Antibody replacements against an MqsA family antitoxin

The target is a type II toxin-antitoxin system MqsA family antitoxin from Chloroflexota, possibly a single domain of it.

Target sequence: MNRCHFCKGKLSERMTTFLYEDDGQVWIICNVPAFVCEQCGEKEYTQETTHRVLTFLKHPSRPADILHVPTYDLASAL

Starting antibody Fv, numbered sequentially along each chain: VH: EVQLVQSGGGLVQPGRSLRLSCTASGFTSSLGDISWVRQAPGKGLEWVGFIRSKTKGGTTEYAASVKGRFTISRDDSKSIAYLQMNSLKTEDTAVYYCTRDKLPFNYWGQGTLVTVSS VL: DVVMTQSPLSLPVTPGEPASISCRSSQSVPYNIGASRFDWYLQKPGQSPQLLIYLISERASGVPDRFSGSGSGTDFTLKISRVEAEDVGVYYCMQSIRGSPRTFGPGTKVDIK

The predicted pose of the binder on its target:
Amino acid sequence: MNRCHFCKGKLSERMTTFLYEDDGQVWIICNVPAFVCEQCGEKEYTQETTHRVLTFLKHPSRPADILHVPTYDLASAL
Amino acid sequence: EVQLVQSGGGLVQPGRSLRLSCTASGFTSSLGDISWVRQAPGKGLEWVGFIRSKTKGGTTEYAASVKGRFTISRDDSKSIAYLQMNSLKTEDTAVYYCTRDKLPFNYWGQGTLVTVSS
Amino acid sequence: DVVMTQSPLSLPVTPGEPASISCRSSQSVPYNIGASRFDWYLQKPGQSPQLLIYLISERASGVPDRFSGSGSGTDFTLKISRVEAEDVGVYYCMQSIRGSPRTFGPGTKVDIK
């Protein structure tokens, strides 16, 4: 069993959500398999998973869903 | 066209200060994470430091050789990153590059020569 | 700091032949999109450095498939399957690990013999 490269904590394998932001676009990639550190929460990916995510970011397909999120400006008078 | 355009170099005496600018154009929203890398004449590449995007808290990190003397800052409204270089030494003489490092994309500026000489 | 070494430092090549550059890091570099990097840069004569390979084996945009990267842990390799004249320049490996300064290797100068 691999240990976390950052804190040496135990890794557990689970499906995660990958958030990517660039060029005014936000992408949410669901069901990304990762090894998640139980101590610090850092995620590690296999080379195959990394390649799939990066290939998608270069040539994104049609989205499976659209999420509508509110945005706020901290400078507002609240 | 996405590009990084640098300015602000020149010849300065040891102990003086200089500010370099790195202006992003062709990007729709975010300057992103900006790194500074330098190359002394005839030498290899040396990482100087970087500043994270505003959404990551805008935090900075520096190489030991420049920590305490150099400050990286950003003005997201103008899409500019700055490298403030104080207490310059002759060993700081180099071409300074800014780079936008947001995988899978990476962009480099054209480089700005800084010469520190008495 | 993570120390990076490269071998060879100078690599004279004949066009059409393969070339190989090794890089070693003093600390293990994990394979992690969000937390670590191991990249190769090419600086052609008179130009800014450009990203060639990132995350060990991913080719940057516009990089021909004759370039490939491999490795894990502390040992990494860049290969050029068939060297072309435009491949001359200095090749740098680079590591980045969260919480540590980024460092470059000393460079490998590739030149036509």

All structures and effects on binding described here come from computer prediction, not laboratory measurement.

Q: What does light-chain Ile97→Tyr do in CDR-L3?

A: Predicted binding is essentially unchanged. Neither the starting design nor this aromatic variant settles into a reliable position on the target, so there are no contacts to compare. The starting design remains the reference, the best design so far.

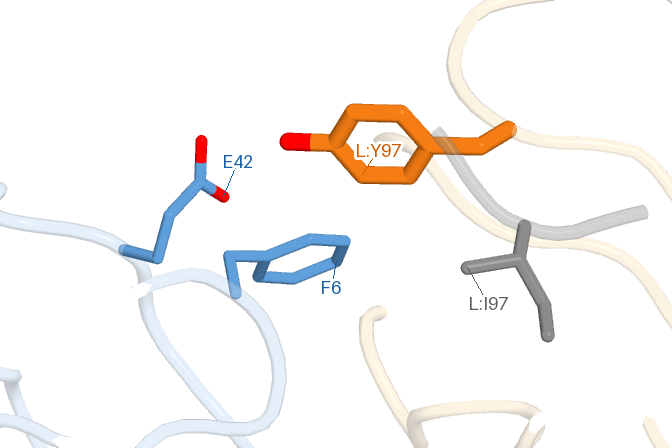
Light-chain Ile97→Tyr with target Phe6 and Glu42; close-ups show old side chains gray, new ones orange and target residues blue. Dashes in these pictures mark polar contacts in a single prediction; a bond that most other predictions lack is treated as absent in the text.

Q: What about its neighbor, light-chain Arg98→Lys?

A: Predicted affinity stays about level. Lysine keeps the positive charge with fewer hydrogen-bond donors, and the antibody's placement is still uncertain. Arginine stays.

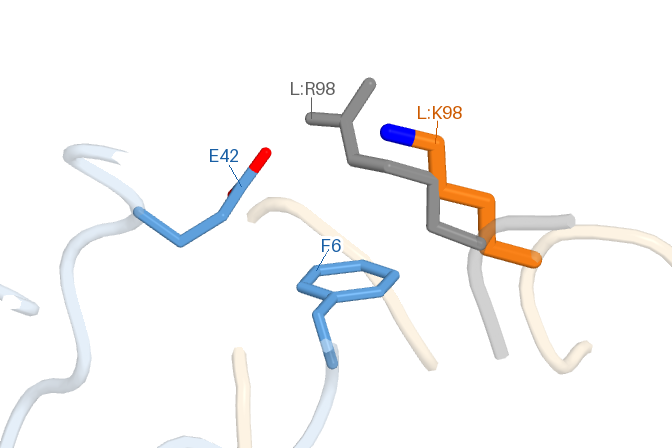
Light-chain Arg98→Lys with target Phe6 and Glu42.

Q: How does heavy-chain Pro104→Gln + light-chain Pro30→Tyr fare?

A: The pair outperforms the reference in silico, and a credible complex appears. In CDR-H3, Gln104 rests against Lys58 on the target's helix. In CDR-L1, Tyr30 lies against target His5, Glu42 and Glu44 and hydrogen-bonds to Glu42. Replacing proline frees the backbone, and both new side chains can form hydrogen bonds, but neither replacement can be credited alone. This becomes the reference.

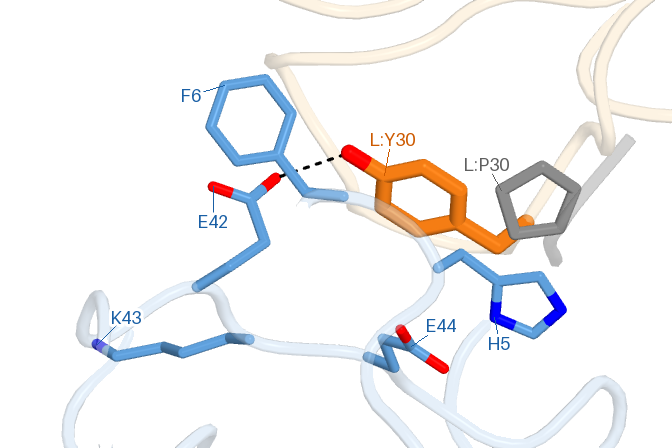
Light-chain Pro30→Tyr with target His5, Phe6, Glu42, Lys43 and Glu44.

Q: Does light-chain Ile33→Leu in CDR-L1 make a difference?

A: Predicted binding hardly moves. Both isomers nestle against target Phe18, Tyr45, Thr50 and Val53, suggesting that this largely hydrophobic patch accepts either branching pattern. Light-chain Asn32 loses its hydrogen bonds to target Glu42 and the Lys43 backbone, and light-chain Ser28 leaves target His5, at no evident net cost. The reference keeps isoleucine.

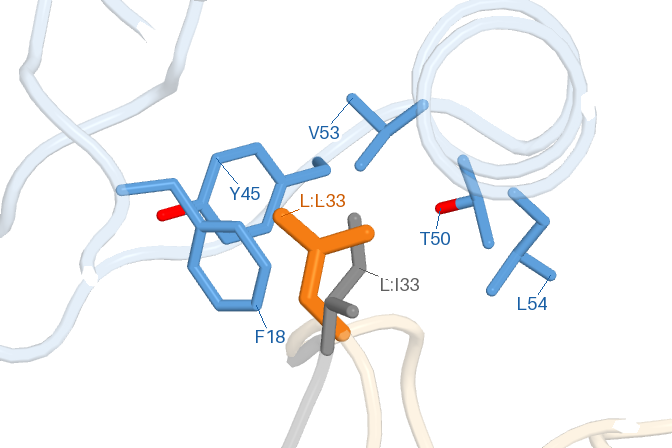
Light-chain Ile33→Leu with target Phe18, Tyr45, Thr50, Val53 and Leu54.

Q: What happens with heavy-chain Leu103→Tyr in CDR-H3?

A: This replacement is expected to reduce affinity. Leucine sits against target Tyr20 and Leu54, whereas the tyrosine variant has no dependable binding position. A long, rigid ring with a polar tip probably fits this nonpolar spot poorly. Leucine is retained.

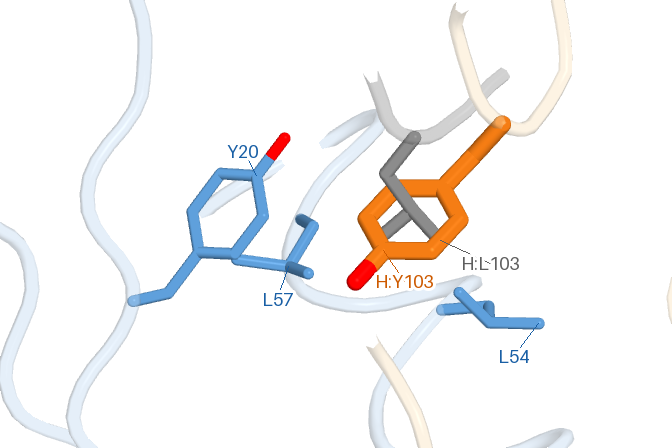
Heavy-chain Leu103→Tyr with target Tyr20, Leu54 and Leu57.

Q: What comes of heavy-chain Lys56→Arg + light-chain Asn32→Lys + light-chain Ile33→Leu + light-chain Leu55→Asn?

A: Predicted affinity is lower. In CDR-H2, Arg56 forms a salt bridge and a backbone contact with target Glu21, which lysine only grazed. Lys32 trades hydrogen bonds to target Glu42 and the Lys43 backbone for a salt bridge to Glu42. Leu33 keeps the hydrophobic patch, while Asn55 in CDR-L2 puts a polar amide against target Leu54.

Elsewhere, light-chain Glu58 pairs with target Lys58, but heavy-chain Leu103 shifts from target Leu54 to Leu57, and light-chain Tyr30 loses its bond to target Glu42. Poorer nonpolar cover of Leu54 may outweigh the new salt bridges, though the cause is not isolated. The set is dropped.

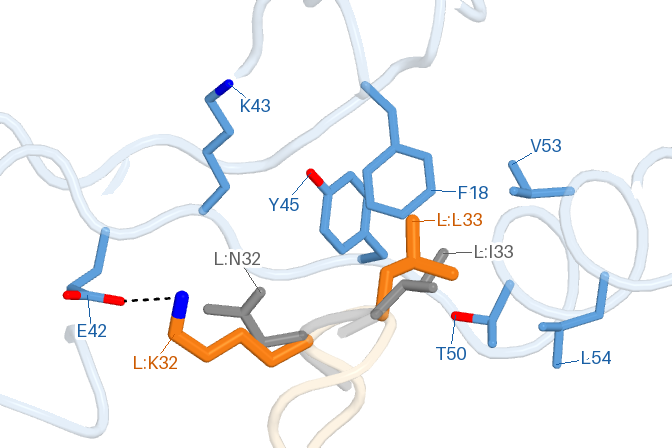
Light-chain Ile33→Leu + Asn32→Lys with target Phe18, Glu42, Lys43, Tyr45, Thr50, Val53 and Leu54.

Q: How does heavy-chain Leu103→Ile + light-chain Arg59→His compare?

A: It performs about equally in silico. Ile103 preserves the contacts with target Tyr20 and Leu54, consistent with a preference for an aliphatic side chain of this size. Light-chain position 59 only brushes target Lys58 with either residue. The reference stands.

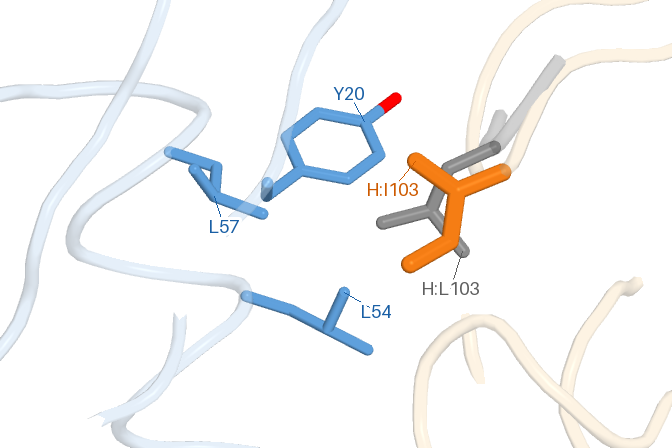
Heavy-chain Leu103→Ile with target Tyr20, Leu54 and Leu57.

Q: What follows from heavy-chain Ser29→Arg + light-chain Ser28→Arg + light-chain Tyr30→Glu + light-chain Ile33→Tyr?

A: Predicted binding is sharply reduced, and the complex becomes uncertain. In the reference, Ser29 in CDR-H1 hydrogen-bonds to the backbone of target Asp23 and Ser28 touches target His5, places where arginine may be too bulky. Glu30 would bring negative charge toward target Glu42 and Glu44, and Tyr33 could crowd the patch that holds isoleucine. Any of these may contribute, and none is kept.

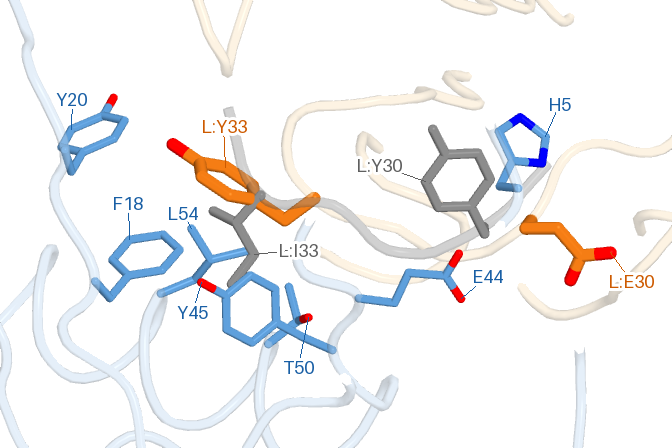
Light-chain Ile33→Tyr + Tyr30→Glu with target His5, Phe18, Tyr20, Glu44, Tyr45, Thr50 and Leu54.

Q: What is the effect of light-chain Tyr31→Thr in CDR-L1?

A: It is expected to enhance affinity. The backbone-to-backbone hydrogen bond with target Tyr45 survives, as does contact with Thr50. Where the ring leaned on target Tyr45 and Gln47, threonine now hydrogen-bonds to Gln47.

The smaller residue may let CDR-L2 approach, since light-chain Leu55 now reaches target Thr50 and light-chain Ile56 reaches Gln47. At target Asp23, heavy-chain Ser29 gains a hydrogen bond while heavy-chain Arg100 loses a salt bridge. Thr31 joins the reference.

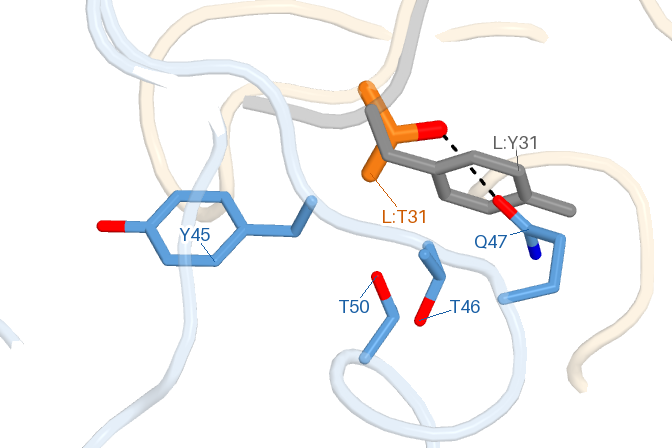
Light-chain Tyr31→Thr with target Tyr45, Thr46, Gln47 and Thr50.

Q: Where does heavy-chain Ser30→Gly + heavy-chain Leu103→Val + light-chain Tyr30→Leu + light-chain Ser57→Arg lead?

A: The variant underperforms badly in silico, with no trustworthy placement. Ser30 only skims target Asp23 in the reference, but the other positions do more. Valine may be too short to span target Tyr20 and Leu54, leucine cannot make tyrosine's hydrogen bond to target Glu42, and arginine may not fit where Ser57 bonds to target Gln47. These possibilities cannot be separated, and the reference is unchanged.

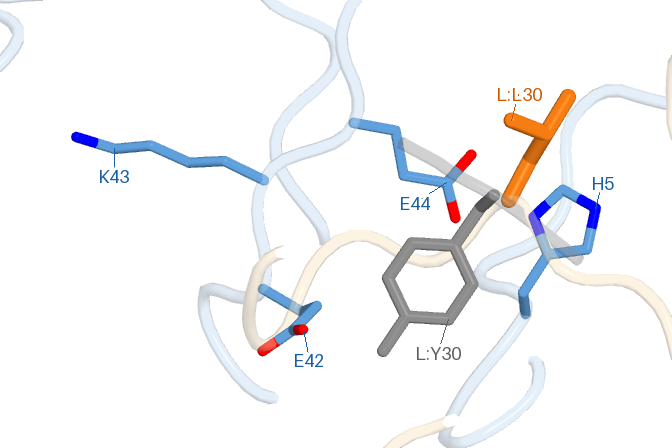
Light-chain Tyr30→Leu, overlaid on the earlier design's pose, with target His5, Glu42, Lys43 and Glu44.

Q: How about light-chain Tyr30→Arg + light-chain Tyr54→Phe?

A: Predicted affinity is much lower, and the binding position is no longer well defined. Arginine might seem suited to target Glu42 and Glu44, but it lacks the ring that lies against them and His5. Framework Tyr54 touches target Leu54, and phenylalanine removes only its hydroxyl. The earlier contacts do not settle which change matters. Both are discarded.

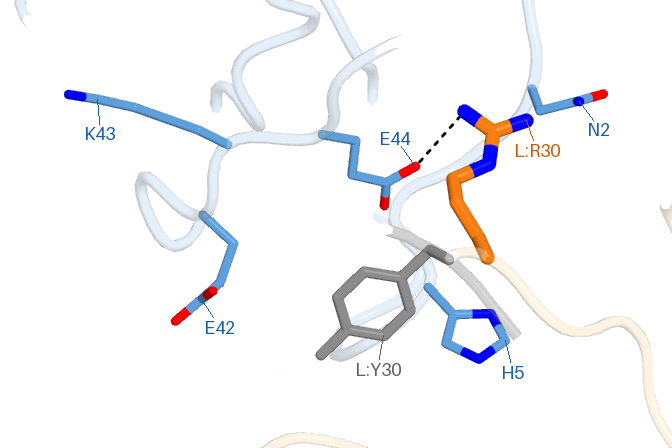
Light-chain Tyr30→Arg with target Asn2, His5, Glu42, Lys43 and Glu44.

Q: What does light-chain Ser28→Leu + light-chain Leu55→Arg bring?

A: Predicted binding is reduced. Leu28 touches target His5 as serine did. Arg55 still meets target Leu54, but loses leucine's contact with Thr50 and the hydrogen bond from its own backbone to Gln47. Heavy-chain Leu103 again slides from target Leu54 to Leu57, and light-chain Tyr30 disengages from target Glu42.

A restored salt bridge between heavy-chain Arg100 and target Asp23 does not appear to compensate. Together with the asparagine trial, this hints that light-chain position 55 is best left hydrophobic, although neither replacement is tested alone. The reference holds.

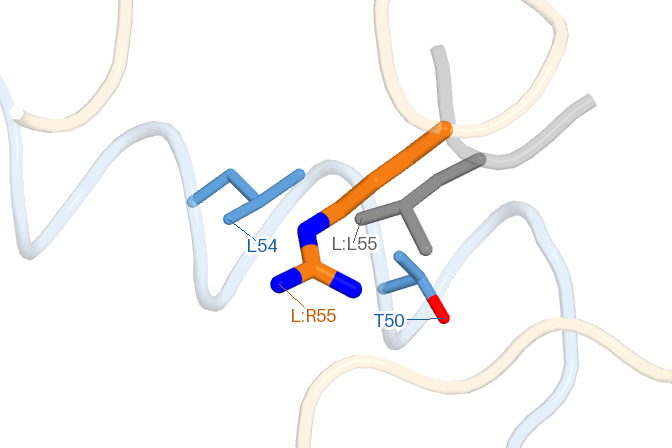
Light-chain Leu55→Arg with target Thr50 and Leu54.

Q: What results from light-chain Tyr30→Pro + Asn32→Asp + Ile33→Met + Ser57→His?

A: Predicted binding is improved. Pro30, the starting residue, gives up target Glu42 and Glu44 and lies against His5 and Phe6. Asp32 loses asparagine's hydrogen bonds and only skirts target Phe6, Lys43 and Tyr45. Flexible Met33 occupies the same hydrophobic patch as isoleucine, while His57 keeps the hydrogen bond to target Gln47 and also rests against it.

Light-chain Thr31 adds a hydrogen bond to the target's Tyr45 backbone while leaving Thr50, and the backbone of light-chain Ser28 bonds to target His5. Heavy-chain Leu103 loses target Leu54, so that loss alone need not be decisive. CDR-L1 may be better seated overall, with Tyr30 dispensable in this setting. The whole set enters the reference.

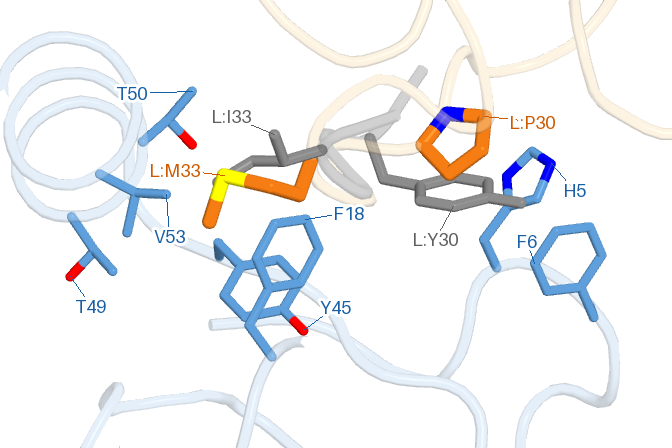
Light-chain Ile33→Met + Tyr30→Pro with target His5, Phe6, Phe18, Tyr45, Thr49, Thr50 and Val53.

Q: Does heavy-chain Ser29→Glu in CDR-H1 matter?

A: Predicted affinity is about the same. Serine now makes only glancing contact with target Asp23, while glutamate lies against it, bringing like charges together. The added contact may offset the repulsion, or water may screen it. Serine stays.

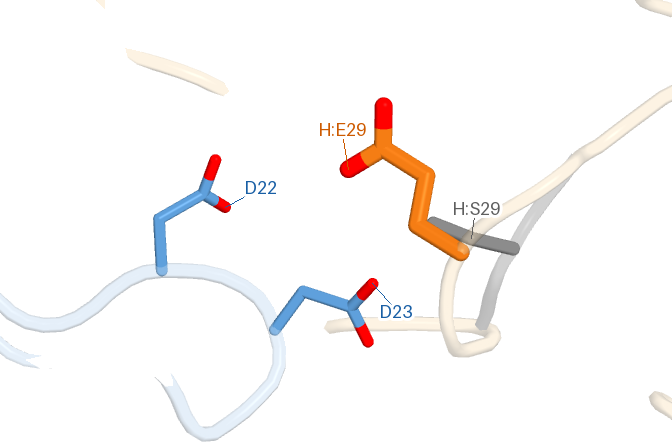
Heavy-chain Ser29→Glu with target Asp22 and Asp23.

Q: How does heavy-chain Ser29→Thr + light-chain Pro30→Ile + light-chain Thr31→Ser + light-chain Tyr54→His turn out?

A: It is expected to reduce affinity greatly, and no reliable complex emerges. Ser29 and Tyr54 have only marginal target contacts in the reference. Pro30, however, sits against target His5 and Phe6, and Thr31 bonds to the target's Tyr45 backbone. Losing proline's rigidity and threonine's branching could loosen CDR-L1, although the framework replacement may also contribute. Nothing is carried forward.

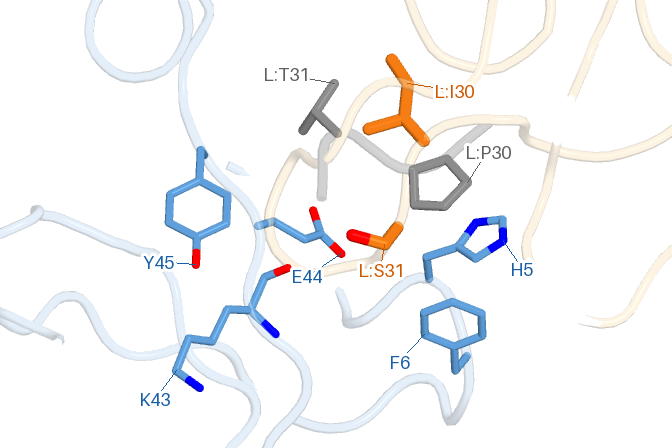
Light-chain Thr31→Ser + Pro30→Ile, overlaid on the earlier design's pose, with target His5, Phe6, Lys43, Glu44 and Tyr45.

Q: What does heavy-chain Phe105→Glu do in CDR-H3?

A: Predicted affinity is higher, although neither side chain makes lasting contact with the target. Neighboring Leu103 regains target Leu54, and Gln104 now both touches Leu54 and hydrogen-bonds to its backbone. Light-chain His57 loses its hydrogen bond to target Gln47. The benefit is probably indirect, through a repositioning of CDR-H3 against the helix. This becomes the reference.

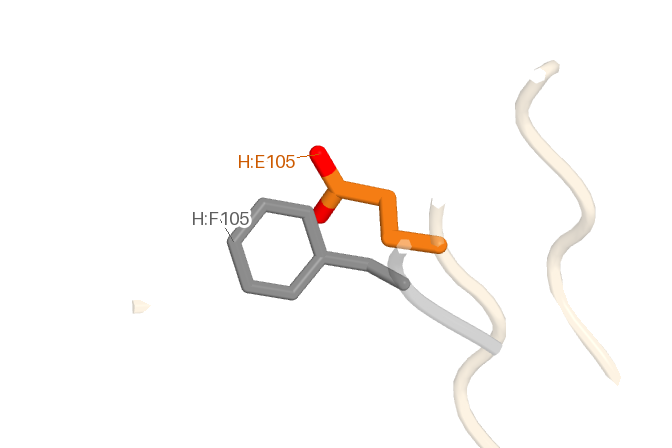
Heavy-chain Phe105→Glu, with no target residue near enough to be drawn.

Q: And light-chain Thr31→Asn?

A: Predicted binding is effectively unchanged. Asparagine keeps the backbone-to-backbone hydrogen bond with target Tyr45 but loses threonine's additional bond to that backbone. Light-chain His57 recovers its bond to target Gln47, perhaps balancing the loss. Threonine is retained.

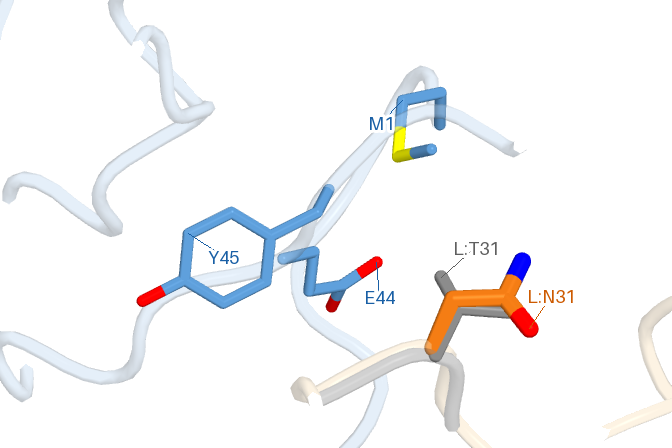
Light-chain Thr31→Asn with target Met1, Glu44 and Tyr45.

The best design overall carries heavy-chain Pro104→Gln + Phe105→Glu and light-chain Tyr31→Thr + Asn32→Asp + Ile33→Met + Ser57→His. It far outperforms the starting design in silico, and its interface is modelled with confidence.

Final sequence: VH: EVQLVQSGGGLVQPGRSLRLSCTASGFTSSLGDISWVRQAPGKGLEWVGFIRSKTKGGTTEYAASVKGRFTISRDDSKSIAYLQMNSLKTEDTAVYYCTRDKLQENYWGQGTLVTVSS VL: DVVMTQSPLSLPVTPGEPASISCRSSQSVPTDMGASRFDWYLQKPGQSPQLLIYLIHERASGVPDRFSGSGSGTDFTLKISRVEAEDVGVYYCMQSIRGSPRTFGPGTKVDIK

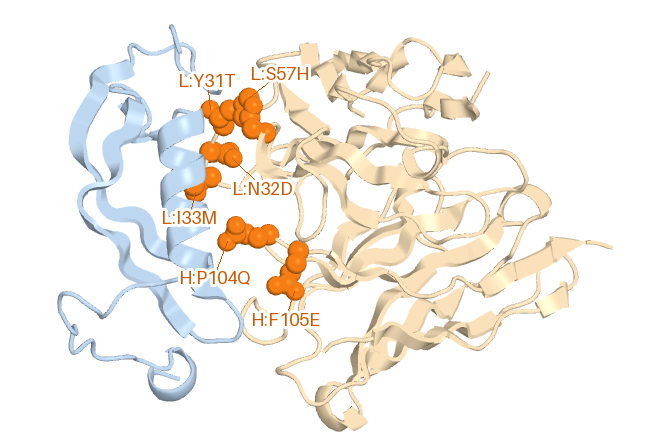
The whole final complex, with the target pale blue, the binder pale orange and side chains that differ from the start as orange spheres.

The predictions favor a nonpolar center. Light-chain position 33 suits methionine, isoleucine or leucine against target Phe18, Tyr45, Thr50 and Val53. Heavy-chain position 103 suits leucine or isoleucine against target Tyr20 and Leu54. Light-chain Leu55 and heavy-chain Gln104 also cover Leu54, with heavy-chain Glu105 apparently helping indirectly. Beside this center, light-chain position 31 favors a compact polar residue whose backbone pairs with target Tyr45, and light-chain Pro30 meets target His5 and Phe6.

Polar partners complete the modelled interface. Heavy-chain Thr55 hydrogen-bonds to target Glu21, Lys102 forms a salt bridge with Asp22, and Ser29 and Ser30 bond to Asp23. Light-chain Ser28 bonds to target His5, His57 rests against Gln47, Glu58 bonds to His51, and Arg98 pairs with Glu42.

The predictions disfavor tyrosine at heavy-chain position 103 and prefer threonine to tyrosine at light-chain position 31. More tentatively, since the evidence comes from combined replacements, they discourage polar or charged residues at light-chain position 55, charges at light-chain position 30, and trading nonpolar fit for extra salt bridges.